Mutations in a nanobody against a Methanogenium DUF1922 protein

The target was a DUF1922 domain-containing protein from Methanogenium.

Target sequence: MYIIVRCESCGTFTYIDRFQNWKLCPVCGETMQKSSVRKYLEVENHHDADAVVVELERYLHQNKRTDLTPDETRKLRAEYARRVSSDIH

Starting nanobody, numbered sequentially along the chain: EVQLVESGGGLVQPGGSLRLSCAASGYTRSIYTMGWYRQAPGKGREFVAAITRGGSTNYADSVKGRFTISRDNSKNTVYLQMNSLRAEDTAVYYCAASLLPLGVYTYWGQGTQVTVSS

Predicted structure:
């Protein structure tokens, strides 16, 4: 399980393993604390994490926006969870 | 990761029909949307049609009423039925897939050529 996060220092999207408490930002090198970073979505595997980061970055760039709204974030979480859960049950 | 493989392209006369297929393999349960884009010589890639996991469809205006997208979830396969083909439909057709409902596609097939020629 991976958590999609955003570096508070440089704003890049990346992901952290659910069991990590911190990581270094792959772009700017600042320490990212899991307890304080902004969280967007949990995904099952790192291939999904890579794809989701790309889709978020392109979406924001194409629409000339700096971030998602809380409502958009909630909707993305619900849609992804529904697809994964339905395959299990 | 996801792999997309297209098939069904070819040469056809104006007014004819073709059916394209796109089979998805790998970790397909997270796919939200599958669809088709096309690229004609000297032009940019343009949207053709898309279908969501729930079956909702969307079409470019230039193909509405002539093209039909459908999905077979049991085979992880999407089809594009192309009827009443015109010379302007000549292009390489690409299958695409996305994980989020944002209209951004991150997985692409290699493409299949469709040529409409009299």
């Amino acid at each position: 399980m991976y958590i999609i996060v955003r570096c508070e220092s440089c704003g890049t999207f990346t992901y952290i393993d659910r069991f990590q408490n911190w990581k270094l930002c792959p772009v700017c090198g600042e320490t990212m604390q899991k307890s304080s970073v902004r969280k967007y979505l949990e995904v099952e595997n790192h291939h999904d994490a890579d794809a989701v980061v790309v889709e978020l970055e392109r979406y924001l760039h194409q629409n000339k926006r700096t971030d998602l709204t809380p409502d958009e974030t909630r909707k993305l979480r619900a849609e992804y969870a529904r697809r994964v859960s339905s395959d299990i049950h | 990761e996801v792999q997309l493989v297209e098939s069904g392209g070819g040469l056809v006369q104006p007014g004819g029909s073709l059916r394209l297929s796109c089979a998805a393999s790998g970790y397909t349960r997270s796919i939200y949307t599958m669809g088709w884009y096309r690229q004609a010589p000297g032009k940019g890639r343009e949207f053709v049609a898309a279908i969501t996991r729930g079956g909702s469809t969307n079409y470019a205006d230039s193909v509405k009423g002539r093209f039909t997208i459908s999905r077979d979830n049991s085979k992880n396969t999407v089809y594009l039925q192309m009827n009443s083909l015109r010379a302007e439909d000549t292009a390489v057709y690409y299958c695409a897939a996305s994980l989020l409902p944002l209209g951004v596609y991150t997985y692409w097939g290699q493409g299949t050529q469709v040529t409409v020629s009299s």

All structures and binding outcomes described here were computed, and none was measured.

1. Tyr107Phe, in CDR3, was predicted to improve binding over the starting design. Both rings lay against Ala51 on a target helix, so the hydroxyl was dispensable for that nonpolar contact. Elsewhere, the nanobody gained hydrogen bonds from Glu1 to target His47 and from Arg29 to the backbone of target Val84, and its Thr106 now reached Ala51 too. The benefit may have come from this resettling of the interface. This candidate became the template.

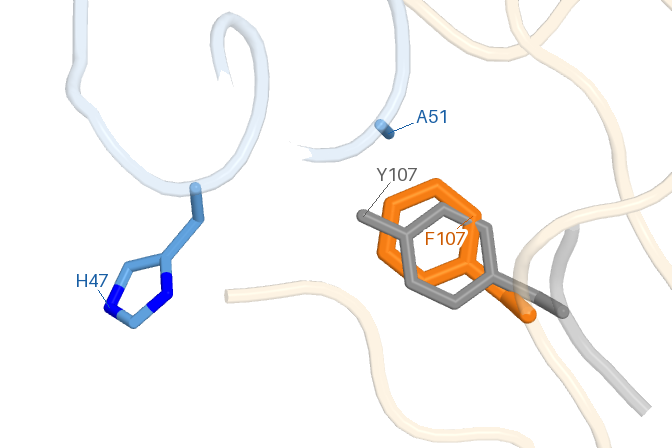
Tyr107Phe near target His47 and Ala51, with the old side chain in gray, the new one in orange and target residues in blue. Only one of the repeated predictions is pictured each time, with dashes for its possible hydrogen bonds; the description keeps to bonds found in a majority of the models.

2. Thr106Tyr was strongly disfavored by the calculation. In the template, this CDR3 threonine sat against target Ala51, Val54 and Glu55 and hydrogen-bonded to Glu55. The tyrosine candidate could not be placed reliably on the target. A large ring probably did not fit where a short side chain had lain close to the helix.

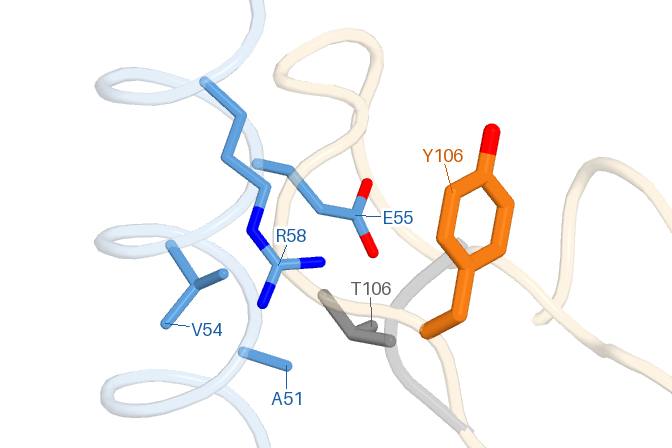
Thr106Tyr laid onto the template's pose, with target Ala51, Val54, Glu55 and Arg58.

3. Pro101Ser, also in CDR3, was expected to enhance affinity. The proline had rested against target Leu76, whereas the serine hydrogen-bonded to target Glu79, one helical turn along. The nanobody's Tyr32 meanwhile lost its contact with Glu79. A hydroxyl is a good partner for a carboxylate, and that pairing apparently outweighed the lost packing. The mutation was carried forward, giving a template with Ser101 and Phe107.

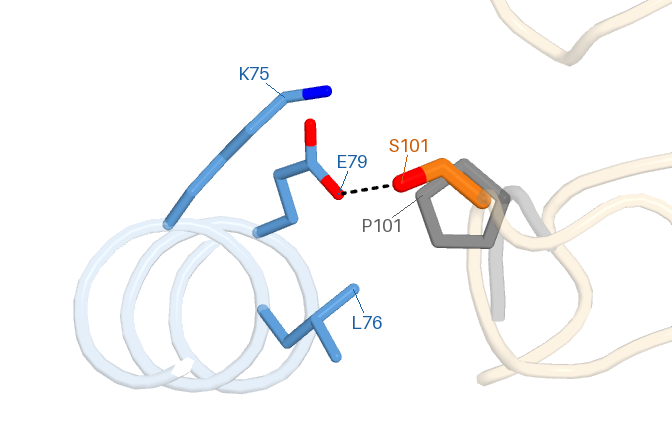
Pro101Ser with target Lys75, Leu76 and Glu79.

4. With Val104Thr, predicted affinity fell sharply. The CDR3 valine had nestled against target Glu55, Arg58 and Tyr59. Threonine kept those neighbors and added a hydrogen bond to the Glu55 backbone, while the nanobody's Tyr105 gained a backbone hydrogen bond to Arg58. The contacts alone therefore did not explain the loss. One possibility is that burying a hydroxyl in place of a methyl cost more in desolvation than the new bonds repaid.

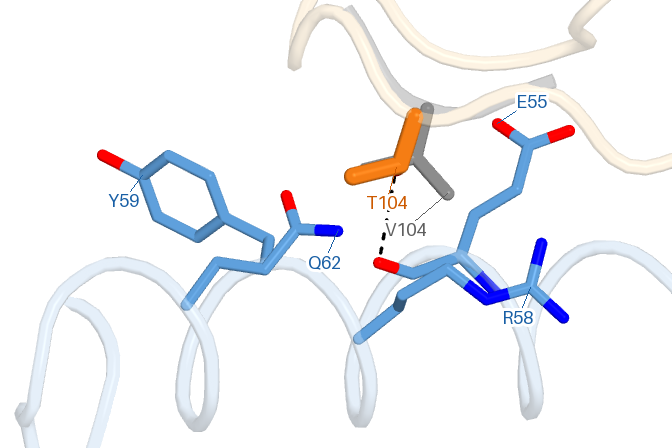
Val104Thr with target Glu55, Arg58, Tyr59 and Gln62.

5. Arg29Thr, in CDR1, scored below the template. Arginine had touched target Val84 and hydrogen-bonded to its backbone, while the shorter threonine touched target Asp87 instead. The nanobody's Glu1 also lost its hydrogen bond to target His47. New contacts from Tyr27 to His47 and from Tyr32 to target Glu79 did not compensate, which suggested that arginine's reach and its ability to donate hydrogen bonds were useful here.

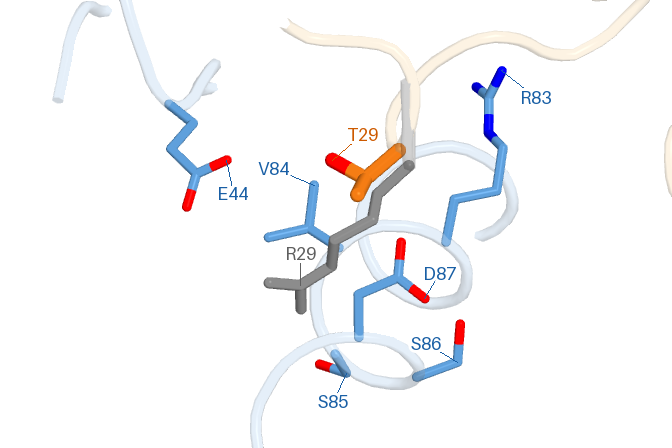
Arg29Thr with target Glu44, Arg83, Val84, Ser85, Ser86 and Asp87.

6. Ser30Phe was predicted to impair binding severely. This CDR1 serine had hydrogen-bonded to target Asp48, touched Tyr80 and made a backbone hydrogen bond to Arg83, thereby bridging two target helices. With phenylalanine, the calculation found no dependable arrangement of the complex. The ring could not replace the hydroxyl's bond and was probably too large for the space.

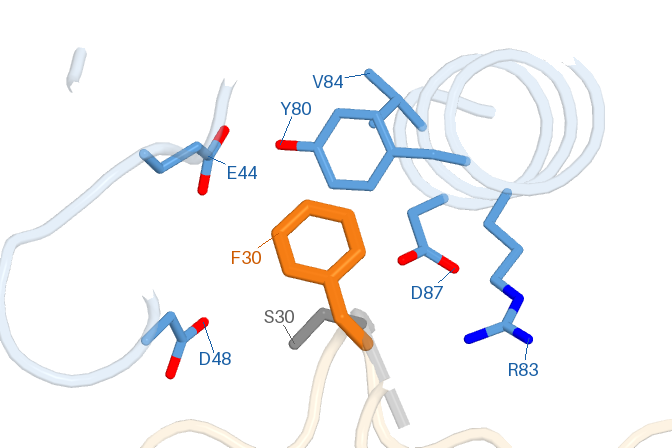
Ser30Phe with target Glu44, Asp48, Tyr80, Arg83, Val84 and Asp87.

7. Ile31Phe was expected to reduce affinity. The isoleucine only grazed target Arg83, and the phenylalanine made no persistent contact with the target, so the effect seemed to be indirect. The nanobody's Ser30 lost its hydrogen bond to target Asp48, which bonded to Tyr27 instead. Glu1 left target His47, and Arg29 came close to the similarly charged Arg83. The larger residue may have disturbed the way CDR1 presented its other side chains.

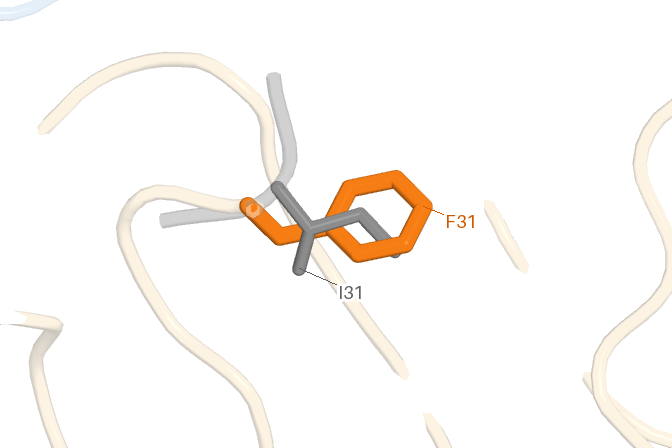
Ile31Phe, with no target residue close enough to be drawn.

8. Tyr32Gly scored far below the template. The CDR1 tyrosine had lain against target Arg83, which glycine hardly reached. The nanobody also lost the contacts of Ser30 with target Tyr80 and of Phe107 with target Ala51, although Tyr105 gained a backbone hydrogen bond to target Arg58. An aromatic ring is a good surface for arginine, and replacing it with glycine probably both uncovered Arg83 and loosened the loop.

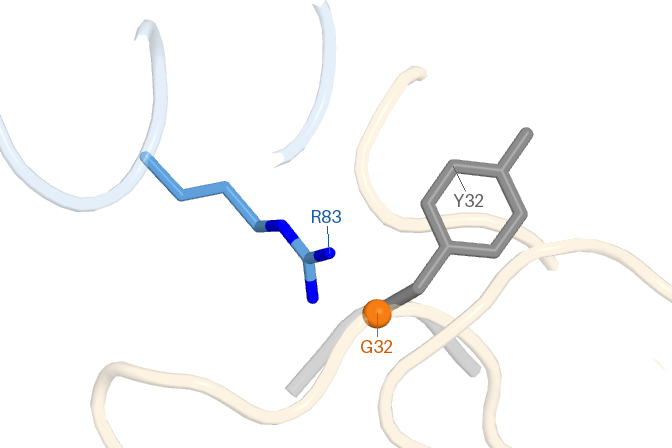
Tyr32Gly with target Arg83.

9. Thr106Arg was predicted to weaken binding greatly. Threonine's fit against target Ala51, Val54 and Glu55 gave way to a complex with no well-defined geometry. Arginine could in principle have paired with Glu55, but charge complementarity was evidently not enough. Its length probably suited this close approach poorly, and target Arg58 nearby may have repelled it.

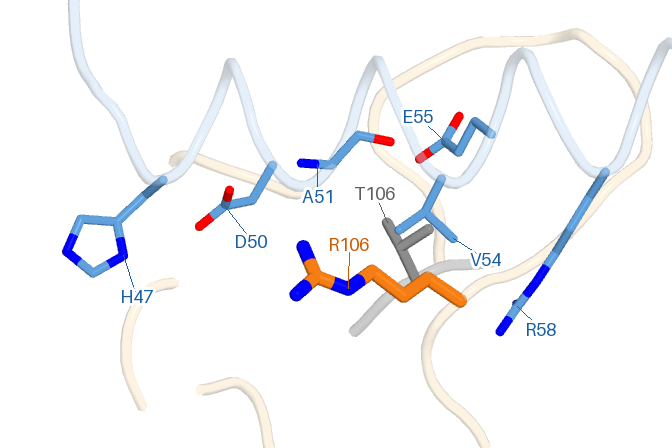
Thr106Arg with target His47, Asp50, Ala51, Val54, Glu55 and Arg58.

10. The calculation heavily disfavored Arg29Tyr. Where arginine had engaged target Val84, tyrosine lay against target His47 and hydrogen-bonded to it. The nanobody's Val2 also met His47 and its Tyr27 bonded to target Asn45, but Glu1 lost its hold on His47 and Ser30 its hydrogen bond to target Asp48. This edge of the interface had rearranged, and the new contacts were apparently a poor exchange for the old ones.

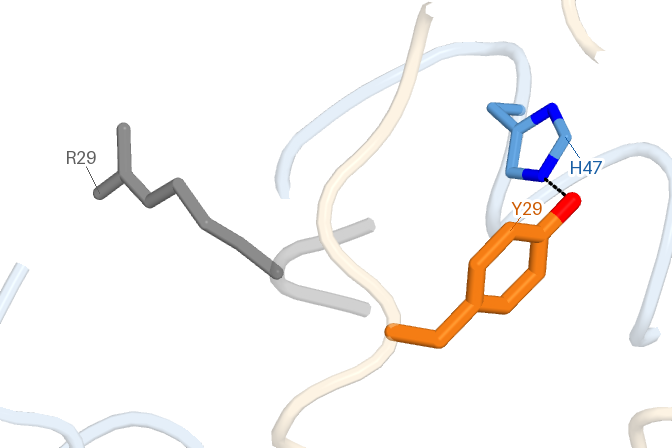
Arg29Tyr with target His47, the earlier nanobody laid onto the new pose.

11. Predicted affinity fell with Thr106His, though less steeply than with tyrosine or arginine at this position. Histidine still touched target Ala51, Val54 and Glu55, but lacked threonine's hydrogen bond to Glu55. A new backbone hydrogen bond from the nanobody's Tyr105 to target Arg58 did not make up the difference. The site seemed able to house a modest ring while preferring a small hydroxyl-bearing side chain.

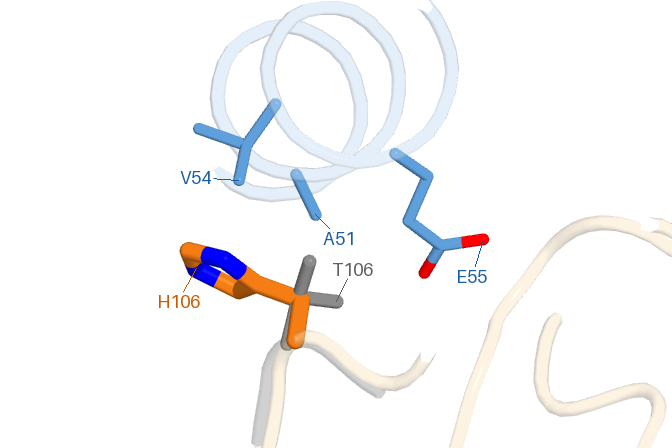
Thr106His with target Ala51, Val54 and Glu55.

12. Thr106Asp was expected to reduce affinity substantially, and the calculation gave no trustworthy placement of the nanobody. Aspartate is close to threonine in size, so bulk was an unlikely cause. More plausibly, it replaced a hydrogen-bond donor to target Glu55 with a repelling negative charge, and offered little nonpolar surface to target Ala51 and Val54.

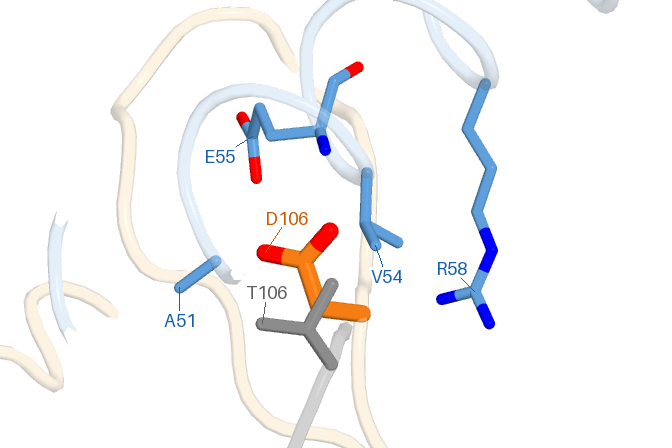
Thr106Asp with target Ala51, Val54, Glu55 and Arg58.

13. Leu102Ile scored well below the template. The CDR3 leucine had contacted target Tyr59 and Leu76, which lie on different helices, and with isoleucine the binding mode became uncertain. Since the two residues are isomers of similar hydrophobicity, shape was the likely issue. Branching next to the backbone may have shortened the reach into this patch or strained the loop.

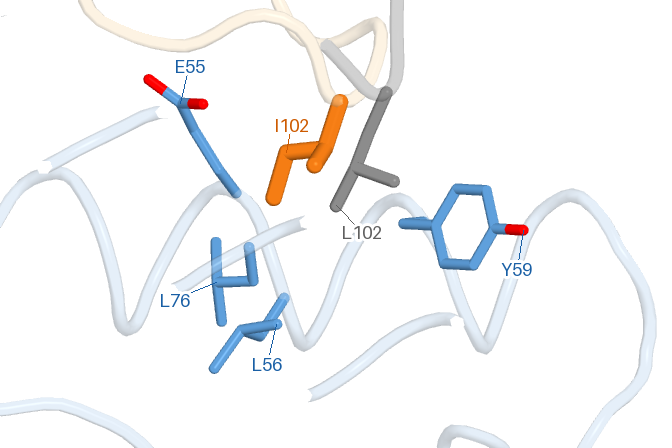
Leu102Ile with target Glu55, Leu56, Tyr59 and Leu76.

14. Tyr32Glu was predicted to impair binding. Glutamate kept tyrosine's contact with target Arg83 and added a salt bridge to it, but also brought its charge close to target Glu79. The nanobody's Thr106 lost touch with target Ala51 as well. Repulsion and the missing ring probably outweighed the salt bridge. The penalty was smaller than for glycine, consistent with some value in keeping a side chain against Arg83.

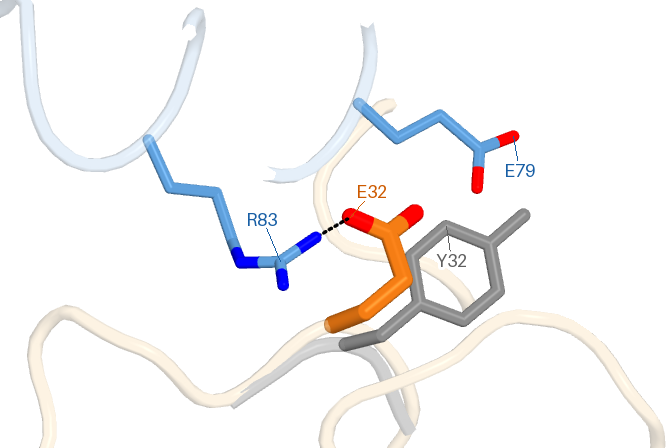
Tyr32Glu with target Glu79 and Arg83.

15. Leu99Ile left predicted affinity essentially unchanged, and the template kept its leucine. In this CDR3 position, isoleucine preserved the contacts with target Asp48, Ala51 and Val52 and the backbone hydrogen bonds to Glu55 and Arg83. It also reached target Tyr80, without evident benefit. The exchange that had been so costly at position 102 was tolerated here, perhaps because much of the interaction ran through the main chain.

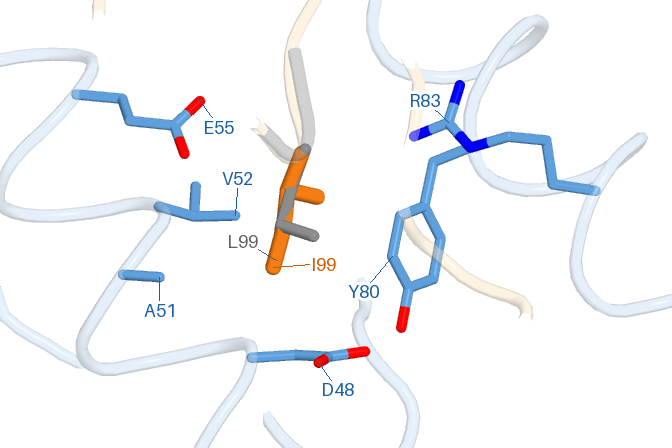
Leu99Ile with target Asp48, Ala51, Val52, Glu55, Tyr80 and Arg83.

16. For Arg29Met, predicted affinity dropped steeply, and no convincing model of the complex emerged. Methionine is long and flexible like arginine, but its side chain cannot donate a hydrogen bond to the backbone of target Val84. Taken with the threonine and tyrosine candidates, this suggested that the charged guanidinium group mattered and that length alone could not stand in for it.

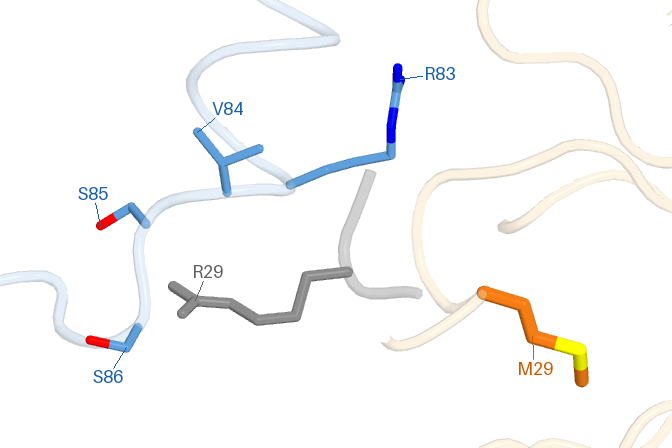
Arg29Met laid onto the template's pose, with target Arg83, Val84, Ser85 and Ser86.

17. Leu100Pro was strongly disfavored by the calculation. This CDR3 leucine had occupied a hydrophobic patch formed by target Val52, Leu56 and Leu76, while its backbone hydrogen-bonded to Glu55. The proline candidate had no reliable position on the target. Proline is shorter, restricts the backbone and lacks an amide hydrogen, so it may have compromised both the packing and the bond.

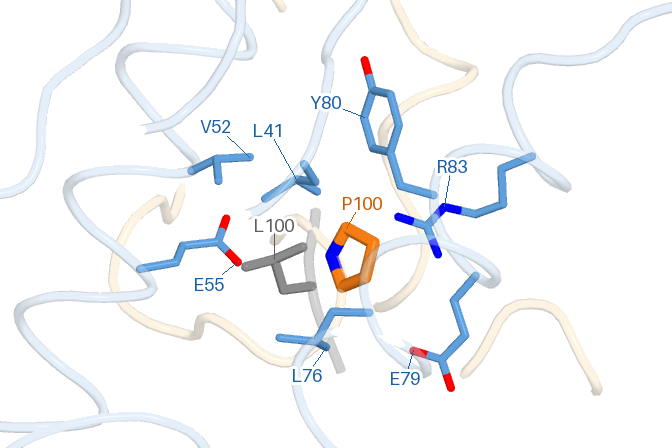
Leu100Pro laid onto the template's pose, with target Leu41, Val52, Glu55, Leu76, Glu79, Tyr80 and Arg83.

18. Leu100Glu was likewise expected to reduce affinity greatly, and again the modelled complex was too uncertain to interpret. Glutamate retains a normal backbone amide, but would bring a carboxylate to the patch of target Val52, Leu56 and Leu76, near the acidic Glu55. Both mutations at this position were consistent with a need for a sizeable nonpolar side chain.

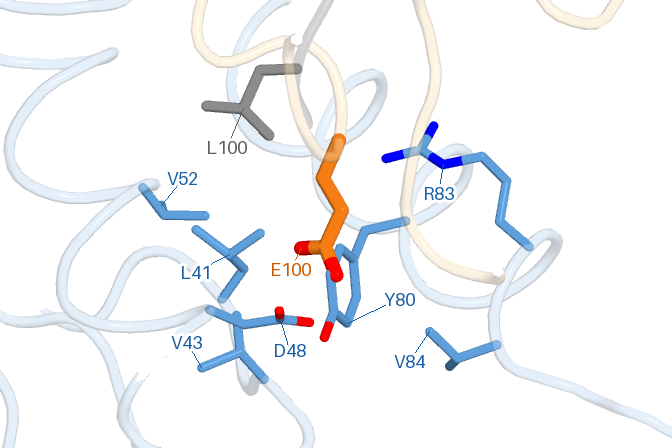
Leu100Glu laid onto the template's pose, with target Leu41, Val43, Asp48, Val52, Tyr80, Arg83 and Val84.

The best design overall was candidate 3, which carried Pro101Ser/Tyr107Phe. It scored far above the starting nanobody, and its interface was predicted with confidence.

Final sequence: EVQLVESGGGLVQPGGSLRLSCAASGYTRSIYTMGWYRQAPGKGREFVAAITRGGSTNYADSVKGRFTISRDNSKNTVYLQMNSLRAEDTAVYYCAASLLSLGVYTFWGQGTQVTVSS

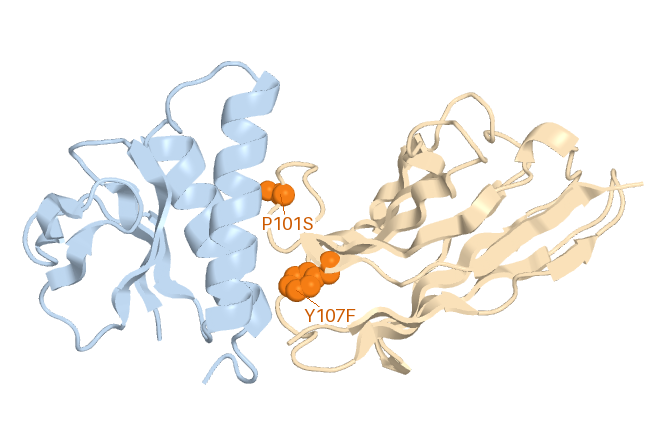
The whole final complex, with the target in pale blue, the nanobody in pale orange and the side chains that differ from the start as orange spheres.

The predictions favored a binder that laid a largely nonpolar CDR3 across the target's helices. They favored Leu100 against target Val52, Leu56 and Leu76, Leu102 against Tyr59 and Leu76, and Val104 beside Glu55, Arg58 and Tyr59. Position 99 accepted leucine or isoleucine, with backbone hydrogen bonds to target Glu55 and Arg83, and phenylalanine was preferred to tyrosine at 107, over target Ala51. Small hydroxyl-bearing residues were favored opposite particular acidic groups on the target: Ser101 at Glu79, Thr106 at Glu55 and, in CDR1, Ser30 at Asp48. The rest of CDR1 did best with Arg29 reaching the backbone of target Val84, Tyr32 against target Arg83 and isoleucine retained at 31.

The predictions argued against rings at binder positions 30, 31 and 106, charge of either sign at 106, glutamate or proline at 100, and glycine or glutamate at 32. They also disfavored giving up the arginine at 29, and even the conservative changes to isoleucine at 102 and threonine at 104. A new hydrogen bond or salt bridge was not enough by itself to raise predicted affinity, and the calculation favored keeping the close nonpolar fit and the existing polar anchors together.